Replacements in a minibinder against a DUF2764 domain-containing protein

The target is a DUF2764 domain-containing protein.

Target sequence: MAENAYYTLLTSLPHIDSLFDSKITPISRLQLDRRLSMLNQEDKETLIKVEQLMHWSHLGDDVDEAALIKLAARLHAELPSQTLRDLVNWRLDMRTVMAALRRKMQGKQAPGDPQWSYGTRYAYIRRNWSNPTLGLQHAFPWIPQAIDCLNKQDYLILEKTLLEAVWRRLDDAGRQHSFDFEAVVIYVLRWNLVARWTTYDGEQALERFNELTDLALGEFVNQLPGA

Starting binder, the first reference: MSSRERARRAAERILRNLRANFDKVIKAGNLEEFAKAFARRMREVIEEFGVTAKEFLDEAIEVAEEIIEELEGKDETRERAFESLAEKLKRLR

The two are predicted to dock like this:
């Protein structure tokens, strides 16, 4: 019924080829928002809800857990597309798995009441707390690498691993959608991942540049010829 | 040419090259070996232009500040990188 509803919108957008090979987003957020003005009002509201639920750092930083669970349940119930409902559930389960892995490293007890995270697998995680991978490595194949990265404090590789997992999930979801609303949502979510990676990559670049210039100036001073 | 003008040319060669090759610099496989090579290059340029290290550093600060102004509002990562470099150069002076 809504097949090809957004052909003009999507053909107006530059292709996003790769997550990690990008140095900048293919268009600015302002330019993207101008194209998104073609969405009808209901679809605009839905996109906002999906972006809130999928937003990596916002959901993980300074949000009251009880308020987050209530908000996520409400927004998820309002999503009209099974593709979007499944995608959001997967993303929220991913968040809950990561929270569980961090809590296990801190020596905390199995999940109980009150519930400290949203997710369809919360009870399963409780029952499998003694398992190092929570029994979920087949559903979330990145778990063993995430554990290794957490143990080694290798947060760059952890970030890349998690971003790649979301990228692949978006690719899978997008295979059954062409020029419809779901395709627009998936494009925006891919854009958000590239934006997040390029911001993170910039902080790492600054850190390396500073380290290099510290070393070079130190060596330069030690080896100066006379005036 | 005055020693100031020679120091300016030396500083420009080093700092403008560093800016132009920013991506290559941050991707260097062996950071310590790259830093040693860069320090040697600075020394070679100073000798080529016949200036003192102090004369070079004074002009390098000026060139770095110009690069910061050129990058302002256009490339936050590179702007911050050269701001940090300028501060380091001032501490050596």
């Amino acid at each position: 019924m809504a097949e090809n509803a957004y052909y003009t919108l999507l053909t107006s957008l530059p292709h996003i080829d790769s997550l990690f090979d990008s140095k900048i987003t293919p268009i600015s957020r302002l330019q993207l928002d101008r194209r998104l003005s073609m969405l009808n009002q209901e679809d605009k509201e839905t996109l906002i809800k999906v972006e809130q639920l999928m937003h990596w750092s916002h959901l993980g930083d300074d949000v009251d857990e009880a308020a987050l669970i209530k908000l996520a349940a409400r927004l998820h119930a309002e999503l009209p597309s099974q593709t979007l409902r499944d995608l959001v559930n997967w993303r929220l389960d991913m968040r809950t798995v990561m929270a569980a892995l961090r809590r296990k490293m801190q020596g905390k007890q199995a999940p109980g009441d009150p519930q400290w995270s949203y997710g369809t697998r919360y009870a399963y995680i409780r029952r499998n707390w003694s398992n190092p991978t929570l029994g979920l490595q087949h559903a979330f194949p990145w778990i063993p690498q995430a554990i290794d990265c957490l143990n080694k404090q290798d947060y760059l590789i952890l970030e890349k691993t998690l971003l790649e997992a979301v990228w692949r999930r978006l690719d899978d979801a997008g295979r059954q959608h062409s020029f419809d609303f779901e395709a627009v949502v998936i494009y925006v979510l891919r854009w958000n991942l590239v934006a997040r990676w390029t911001t993170y990559d910039g902080e790492q670049a600054l850190e390396r540049f500073n380290e290099l210039t510290d070393l070079a100036l130190g060596e330069f001073v030690n080896q100066l010829p006379g005036a | 040419m005055s020693s100031r003008e020679r120091a300016r040319r030396a500083a420009e060669r080093i700092l403008r090259n560093l800016r132009a090759n920013f991506d290559k610099v941050i991707k260097a496989g062996n950071l310590e070996e790259f830093a040693k090579a860069f320090a040697r290059r600075m020394r070679e340029v100073i000798e080529e232009f016949g200036v003192t290290a102090k004369e070079f550093l004074d002009e390098a600060i000026e060139v770095a500040e110009e690069i910061i102004e050129e990058l302002e509002g256009k490339d936050e990562t590179r702007e911050r990188a050269f701001e940090s470099l300028a501060e380091k150069l001032k501490r050596l002076r």

All structures and binding outcomes here are computed predictions, not experimental measurements.

Round 1. The binder replacements A28Q and T77H leave predicted affinity about level, so the reference stands. Position 28 hydrogen-bonds to target R208 through its backbone, which glutamine preserves. In helix 4, H77 adds target E203 to the existing G202 contact, without evident benefit.

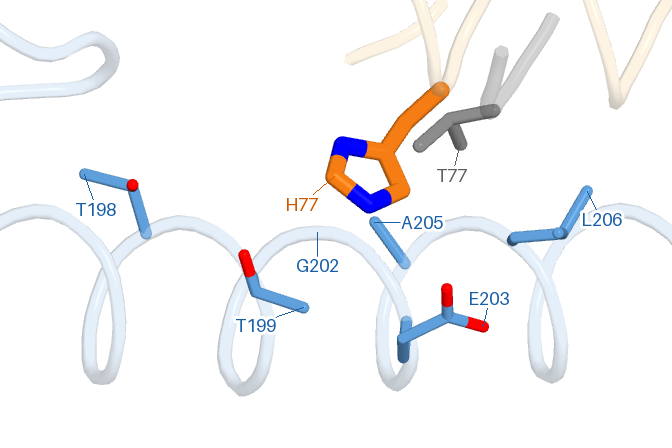
T77H near target G202 and E203, with the old side chain gray, the new one orange and target residues blue. Dashes in these pictures mark polar contacts in a single prediction; the text counts only contacts that most of the models share.

Round 2. With L31R and E47I, predicted binding is essentially unchanged, and neither is kept. In helix 2, L31 rests against target R208, E211 and L212. Arginine forms a salt bridge with E211 but approaches the positive R208, so attraction and repulsion may cancel. Position 47 has no lasting target contact.

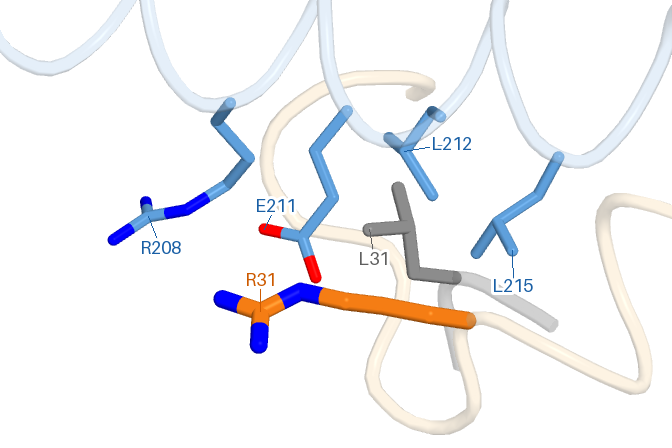
L31R beside target R208, E211 and L212.

Round 3. Combining I26V, F34H and L85K causes a large predicted loss, and the binder cannot be placed reliably. The original side chains cover target A205, F209, L212 and T213. Polar groups probably suit this mostly hydrophobic face poorly, although no single replacement can be blamed.

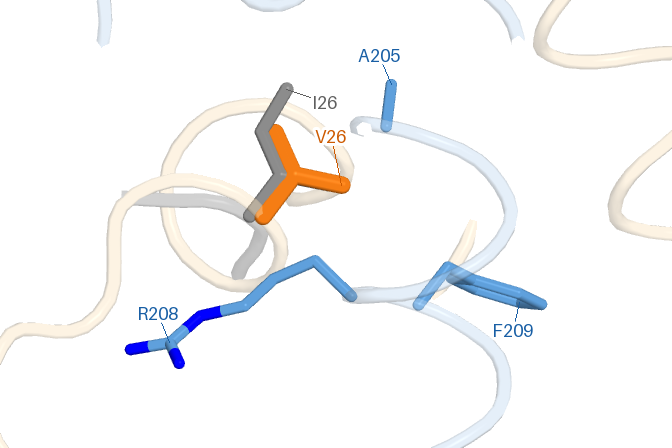
I26V near target A205, R208 and F209, with the old binder overlaid on the new pose.

Round 4. The I26K and F82W variant is predicted to bind worse. In helix 1, lysine gains a salt bridge to target D201 but gives up isoleucine's contact with F209, which binder W82 still touches. Lost hydrophobic packing or the bulkier ring could be responsible.

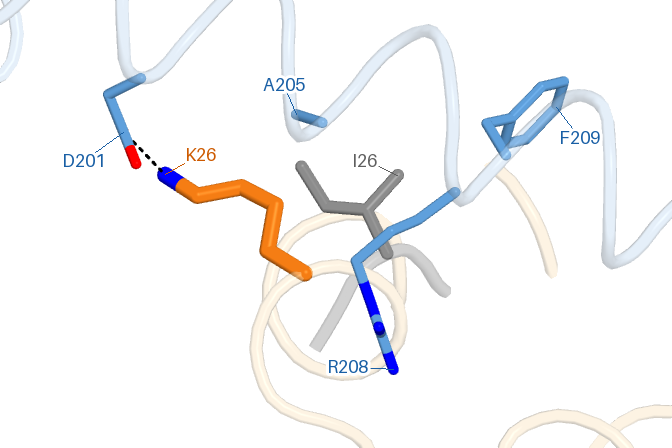
I26K among target D201, A205, R208 and F209.

Round 5. S3E and T52S make no appreciable difference to predicted affinity and are dropped. These positions, in helix 1 and a loop, form no persistent target contact before or after.

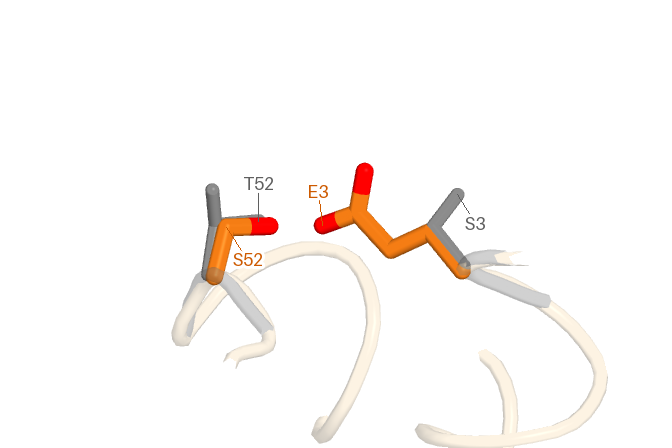
T52S and S3E in overlaid binders, with no target residue close enough to draw.

Round 6. Predicted affinity holds steady under A28G, K74E and T77I, leaving the reference in place. Glycine retains the backbone hydrogen bond to target R208, and isoleucine meets target G202 as threonine does. Binder loop position 74 engages the target with neither charge.

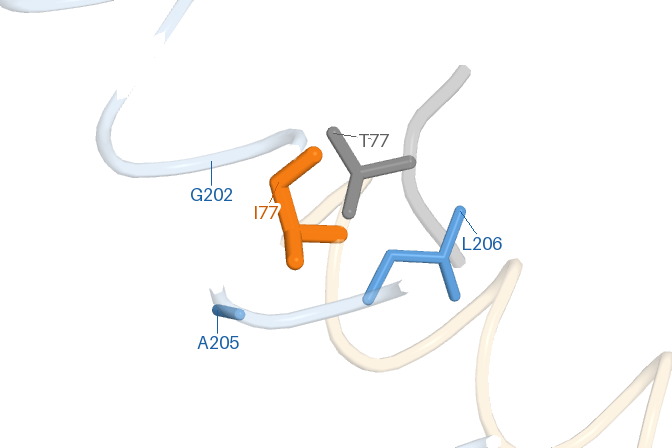
T77I near target G202, A205 and L206.

Round 7. M42F with K88R gives a far poorer predicted binder, with no dependable model of the complex. In the reference, M42 lies against target F220, while K88 bonds to target N210, T213 and D214. Both new side chains are larger and might disturb this fit.

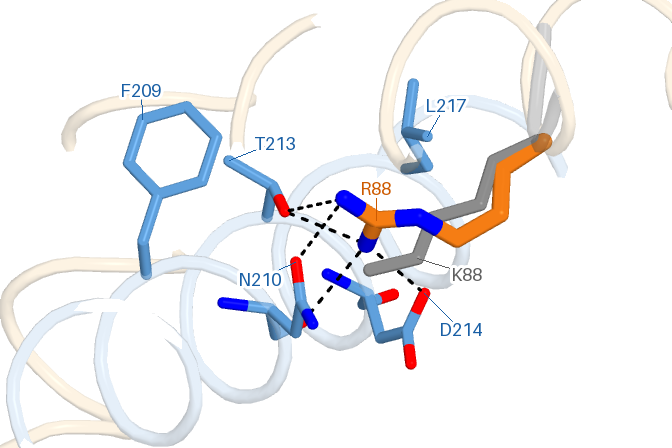
K88R in overlaid binders, beside target N210, T213 and D214.

Round 8. After I26L, A28G and M42F, predicted affinity falls sharply, and the binder's placement is again uncertain. M42F is shared with round 7, suggesting that a rigid ring fits poorly against target F220. I26L, next to target A205 and F209, may also contribute.

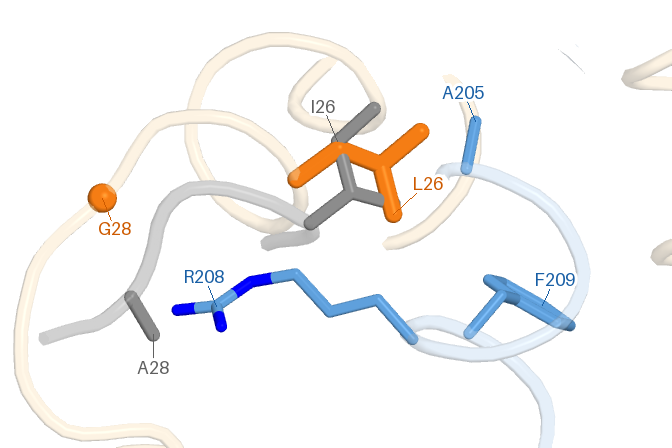
I26L and A28G in overlaid binders, near target A205, R208 and F209.

Round 9. E70R, K74E and T77I together bring a predicted gain and become the new reference. The binder shifts, and two previously unengaged positions reach the target. R70, in helix 3, lies against target S57 and L68 and hydrogen-bonds to the backbone of L59 and G60. E74 hydrogen-bonds to target H55, W56, S57 and R196, while I77 settles among target Y155, L156, E159, Y200, G202 and L206. K74E and T77I bring no gain alongside A28G in round 6, so arginine may enable this arrangement, though it is never tried alone.

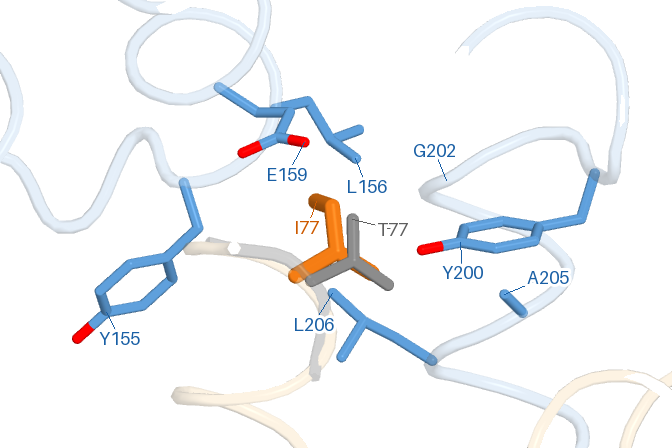
T77I in overlaid binders, among target Y155, L156, E159 and Y200.

Round 10. R70K, E74G and R80K are predicted to destabilize the complex greatly. Binder K70 and G74 only graze the target, whereas K80 keeps its contacts with target Y155 and L206. The lost hydrogen bonds at 70 and 74 are the likelier cause: lysine has arginine's charge but not its broad array of donors, and glycine has no side chain.

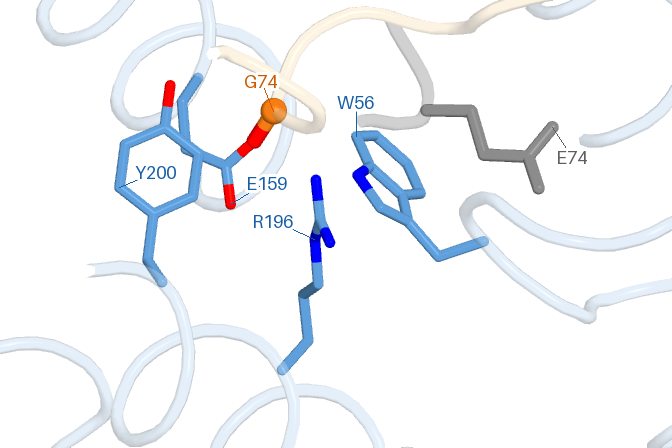
E74G in overlaid binders, near target W56, E159, R196 and Y200.

Round 11. With V25L, E69D and E74Q, predicted affinity falls. L25 adds contacts with target R208 and F209, and D69 escapes the like charge of target E65 but loses a backbone hydrogen bond to R95. Q74 keeps none of glutamate's contacts, which may outweigh the additions.

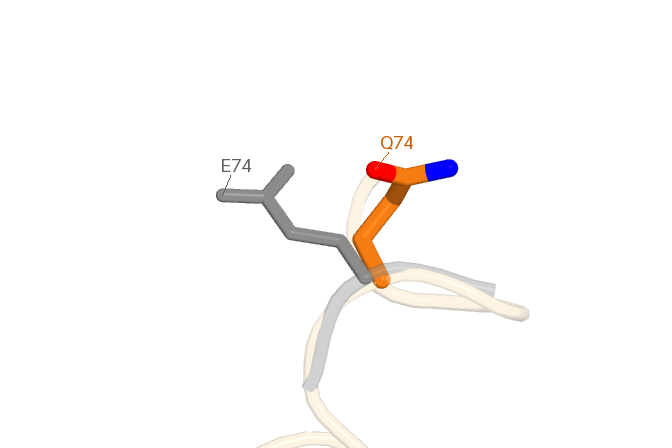
E74Q in overlaid binders, with no target residue within drawing range.

Round 12. The pair E74R and E83S makes a poorer predicted binder. Its placement shifts, the hydrogen bonds of position 74 disappear, and serine cannot maintain the salt bridge from binder E83 to target R102. Removing either acid could account for the result.

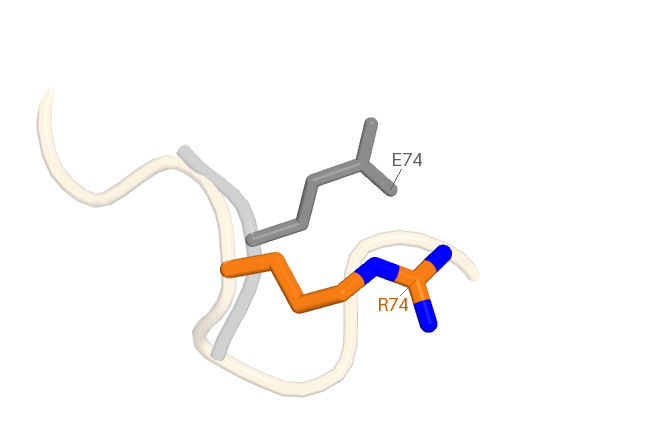
E74R in overlaid binders, with no target residue near enough to show.

Round 13. R70I and R78V produce a predicted loss. Isoleucine still reaches target L68, but its side chain cannot donate hydrogen bonds to the backbone of L59 and G60. Binder E74 trades its bonds to target S57 for salt bridges with R91 and R95. Position 78 only brushes target Y200 in either form, making R70I the likelier cause.

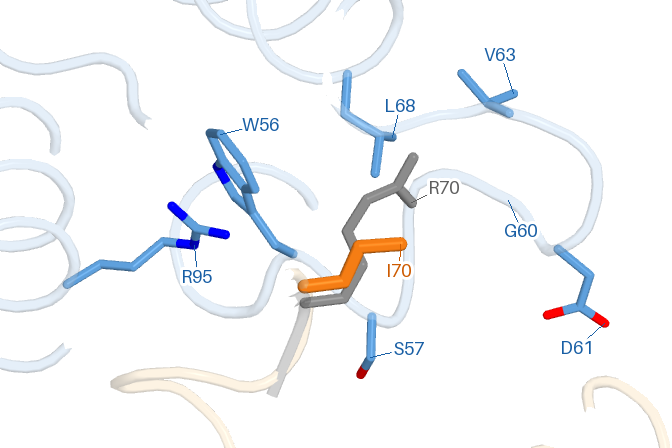
R70I near target S57, G60, L68 and R95.

Round 14. A design carrying L31Q, M42L and I77K is predicted to bind far worse and has no trustworthy placement. All three positions normally supply hydrophobic packing: L31 against target L212, M42 against target A216, L217 and F220, and I77 around target Y155 and Y200. Added polarity or altered shape could disrupt any of these.

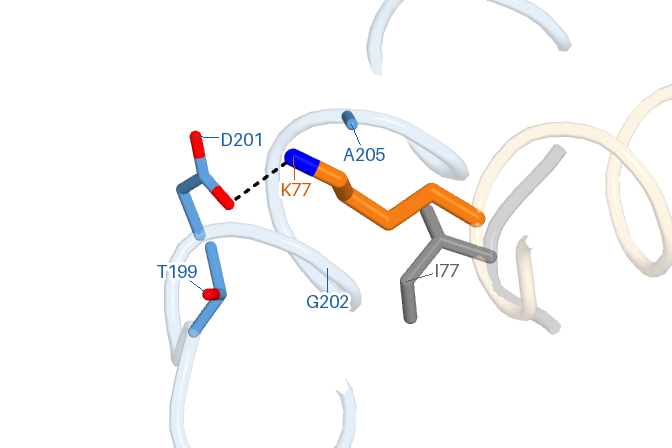
I77K in overlaid binders, near target T199, D201, G202 and A205.

Round 15. Under R19L, I26L and I77E, predicted affinity falls steeply. Position 19 loses its salt bridge to target D61, and position 26 its contact with target Y200. E77 leaves the pocket that isoleucine fills, plausibly because an acid is unwelcome among nonpolar groups and beside target E159.

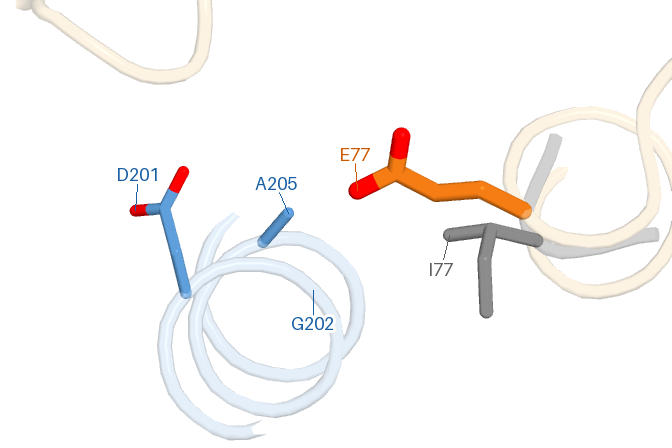
I77E in overlaid binders, beside target D201, G202 and A205.

Round 16. F22N and L71Y are predicted to stabilize the complex, and both enter the reference. Y71, in helix 3, rests against target S57, which leucine hardly reaches, while N22 gives up most of phenylalanine's contact with target Y200 and F209. Binder V25 now meets F209, and binder E74 gains a salt bridge to target R196. These adjustments may repay the lost packing, but the two replacements cannot be credited separately.

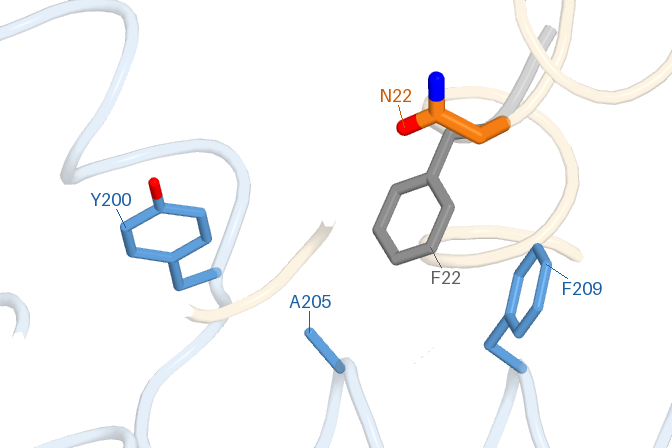
F22N near target Y200, A205 and F209.

Round 17. L31E, E79D and R80M lead to a large predicted loss. E31 pairs with target R208 but sits near the negative E211. The shorter D79 loses its salt bridge to target R102, and M80 keeps target Y155 but not L206. The costs may be cumulative.

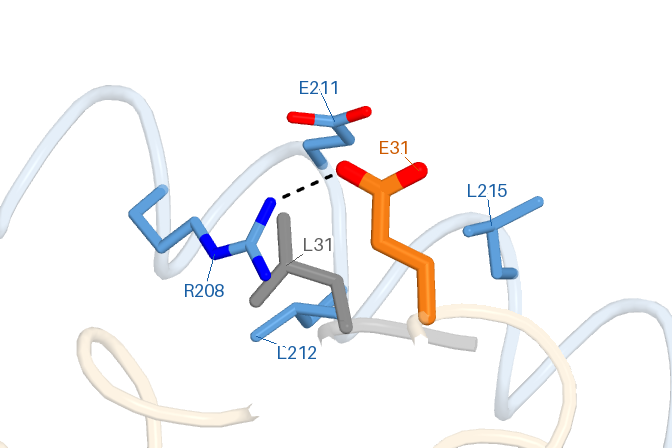
L31E in overlaid binders, beside target R208, E211 and L212.

Round 18. R43L with G73E yields a much poorer predicted binder, whose position on the target is unresolved. In the reference, R43 contacts target F220 and Q223, and the backbone of G73 hydrogen-bonds to target R91. Leucine cannot reproduce arginine's hydrogen bond to Q223, and the binder loop may need glycine's flexibility, but the contacts cannot settle the cause.

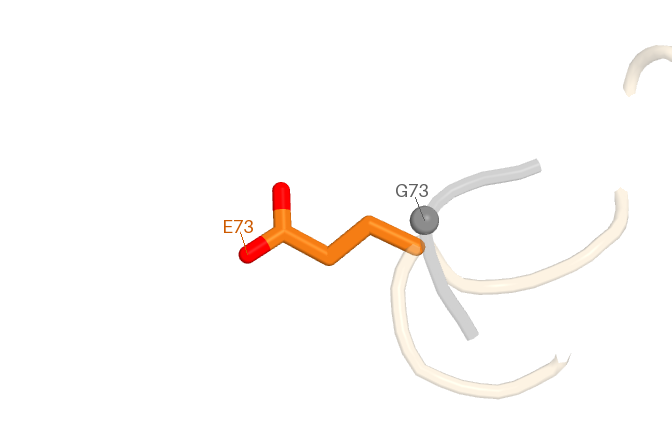
G73E in overlaid binders, with no target residue close enough to appear.

The best design overall is the reference from round 16. It carries F22N, E70R, L71Y, K74E and T77I and is predicted to bind far better than the start.

Final binder: MSSRERARRAAERILRNLRANNDKVIKAGNLEEFAKAFARRMREVIEEFGVTAKEFLDEAIEVAEEIIERYEGEDEIRERAFESLAEKLKRLR

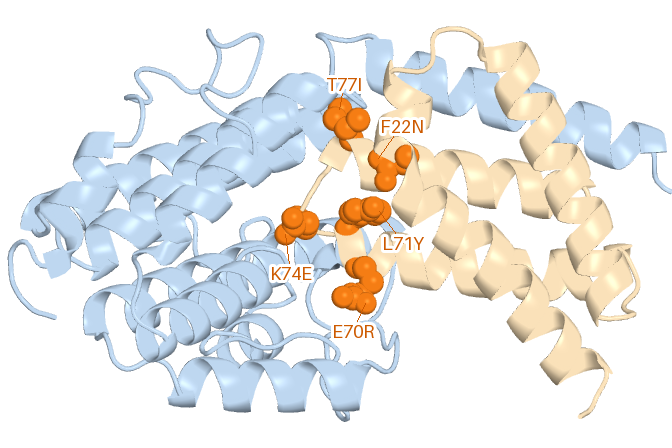
The final complex, with the target pale blue, the binder pale orange and side chains that differ from the start as orange spheres.

The predictions favor a binder that covers two parts of this target. One is the helical face from target A205 to V221, which takes hydrophobic side chains from binder V25, I26, L31, F34, M42, F82, L85 and L89, with polar bonds from K88 and R43. The other is reached by binder helix 3, the following loop and the start of helix 4. Here the favored combination has arginine at 70 to bond with the target backbone around S57 to G60, glutamate at 74 beside target H55 and R196, and isoleucine at 77 among target Y155, L156 and Y200. Binder glutamates 76, 79 and 83 complement target R102, and tyrosine at 71 is favored together with asparagine at 22.

Because every round combines replacements, the cautions are inferences. The predictions argue against a charge at binder position 77, removing the acid at 74, and exchanging R70, even for lysine. They also favor leaving I26 and M42 intact, since every variant that alters either is predicted to bind worse.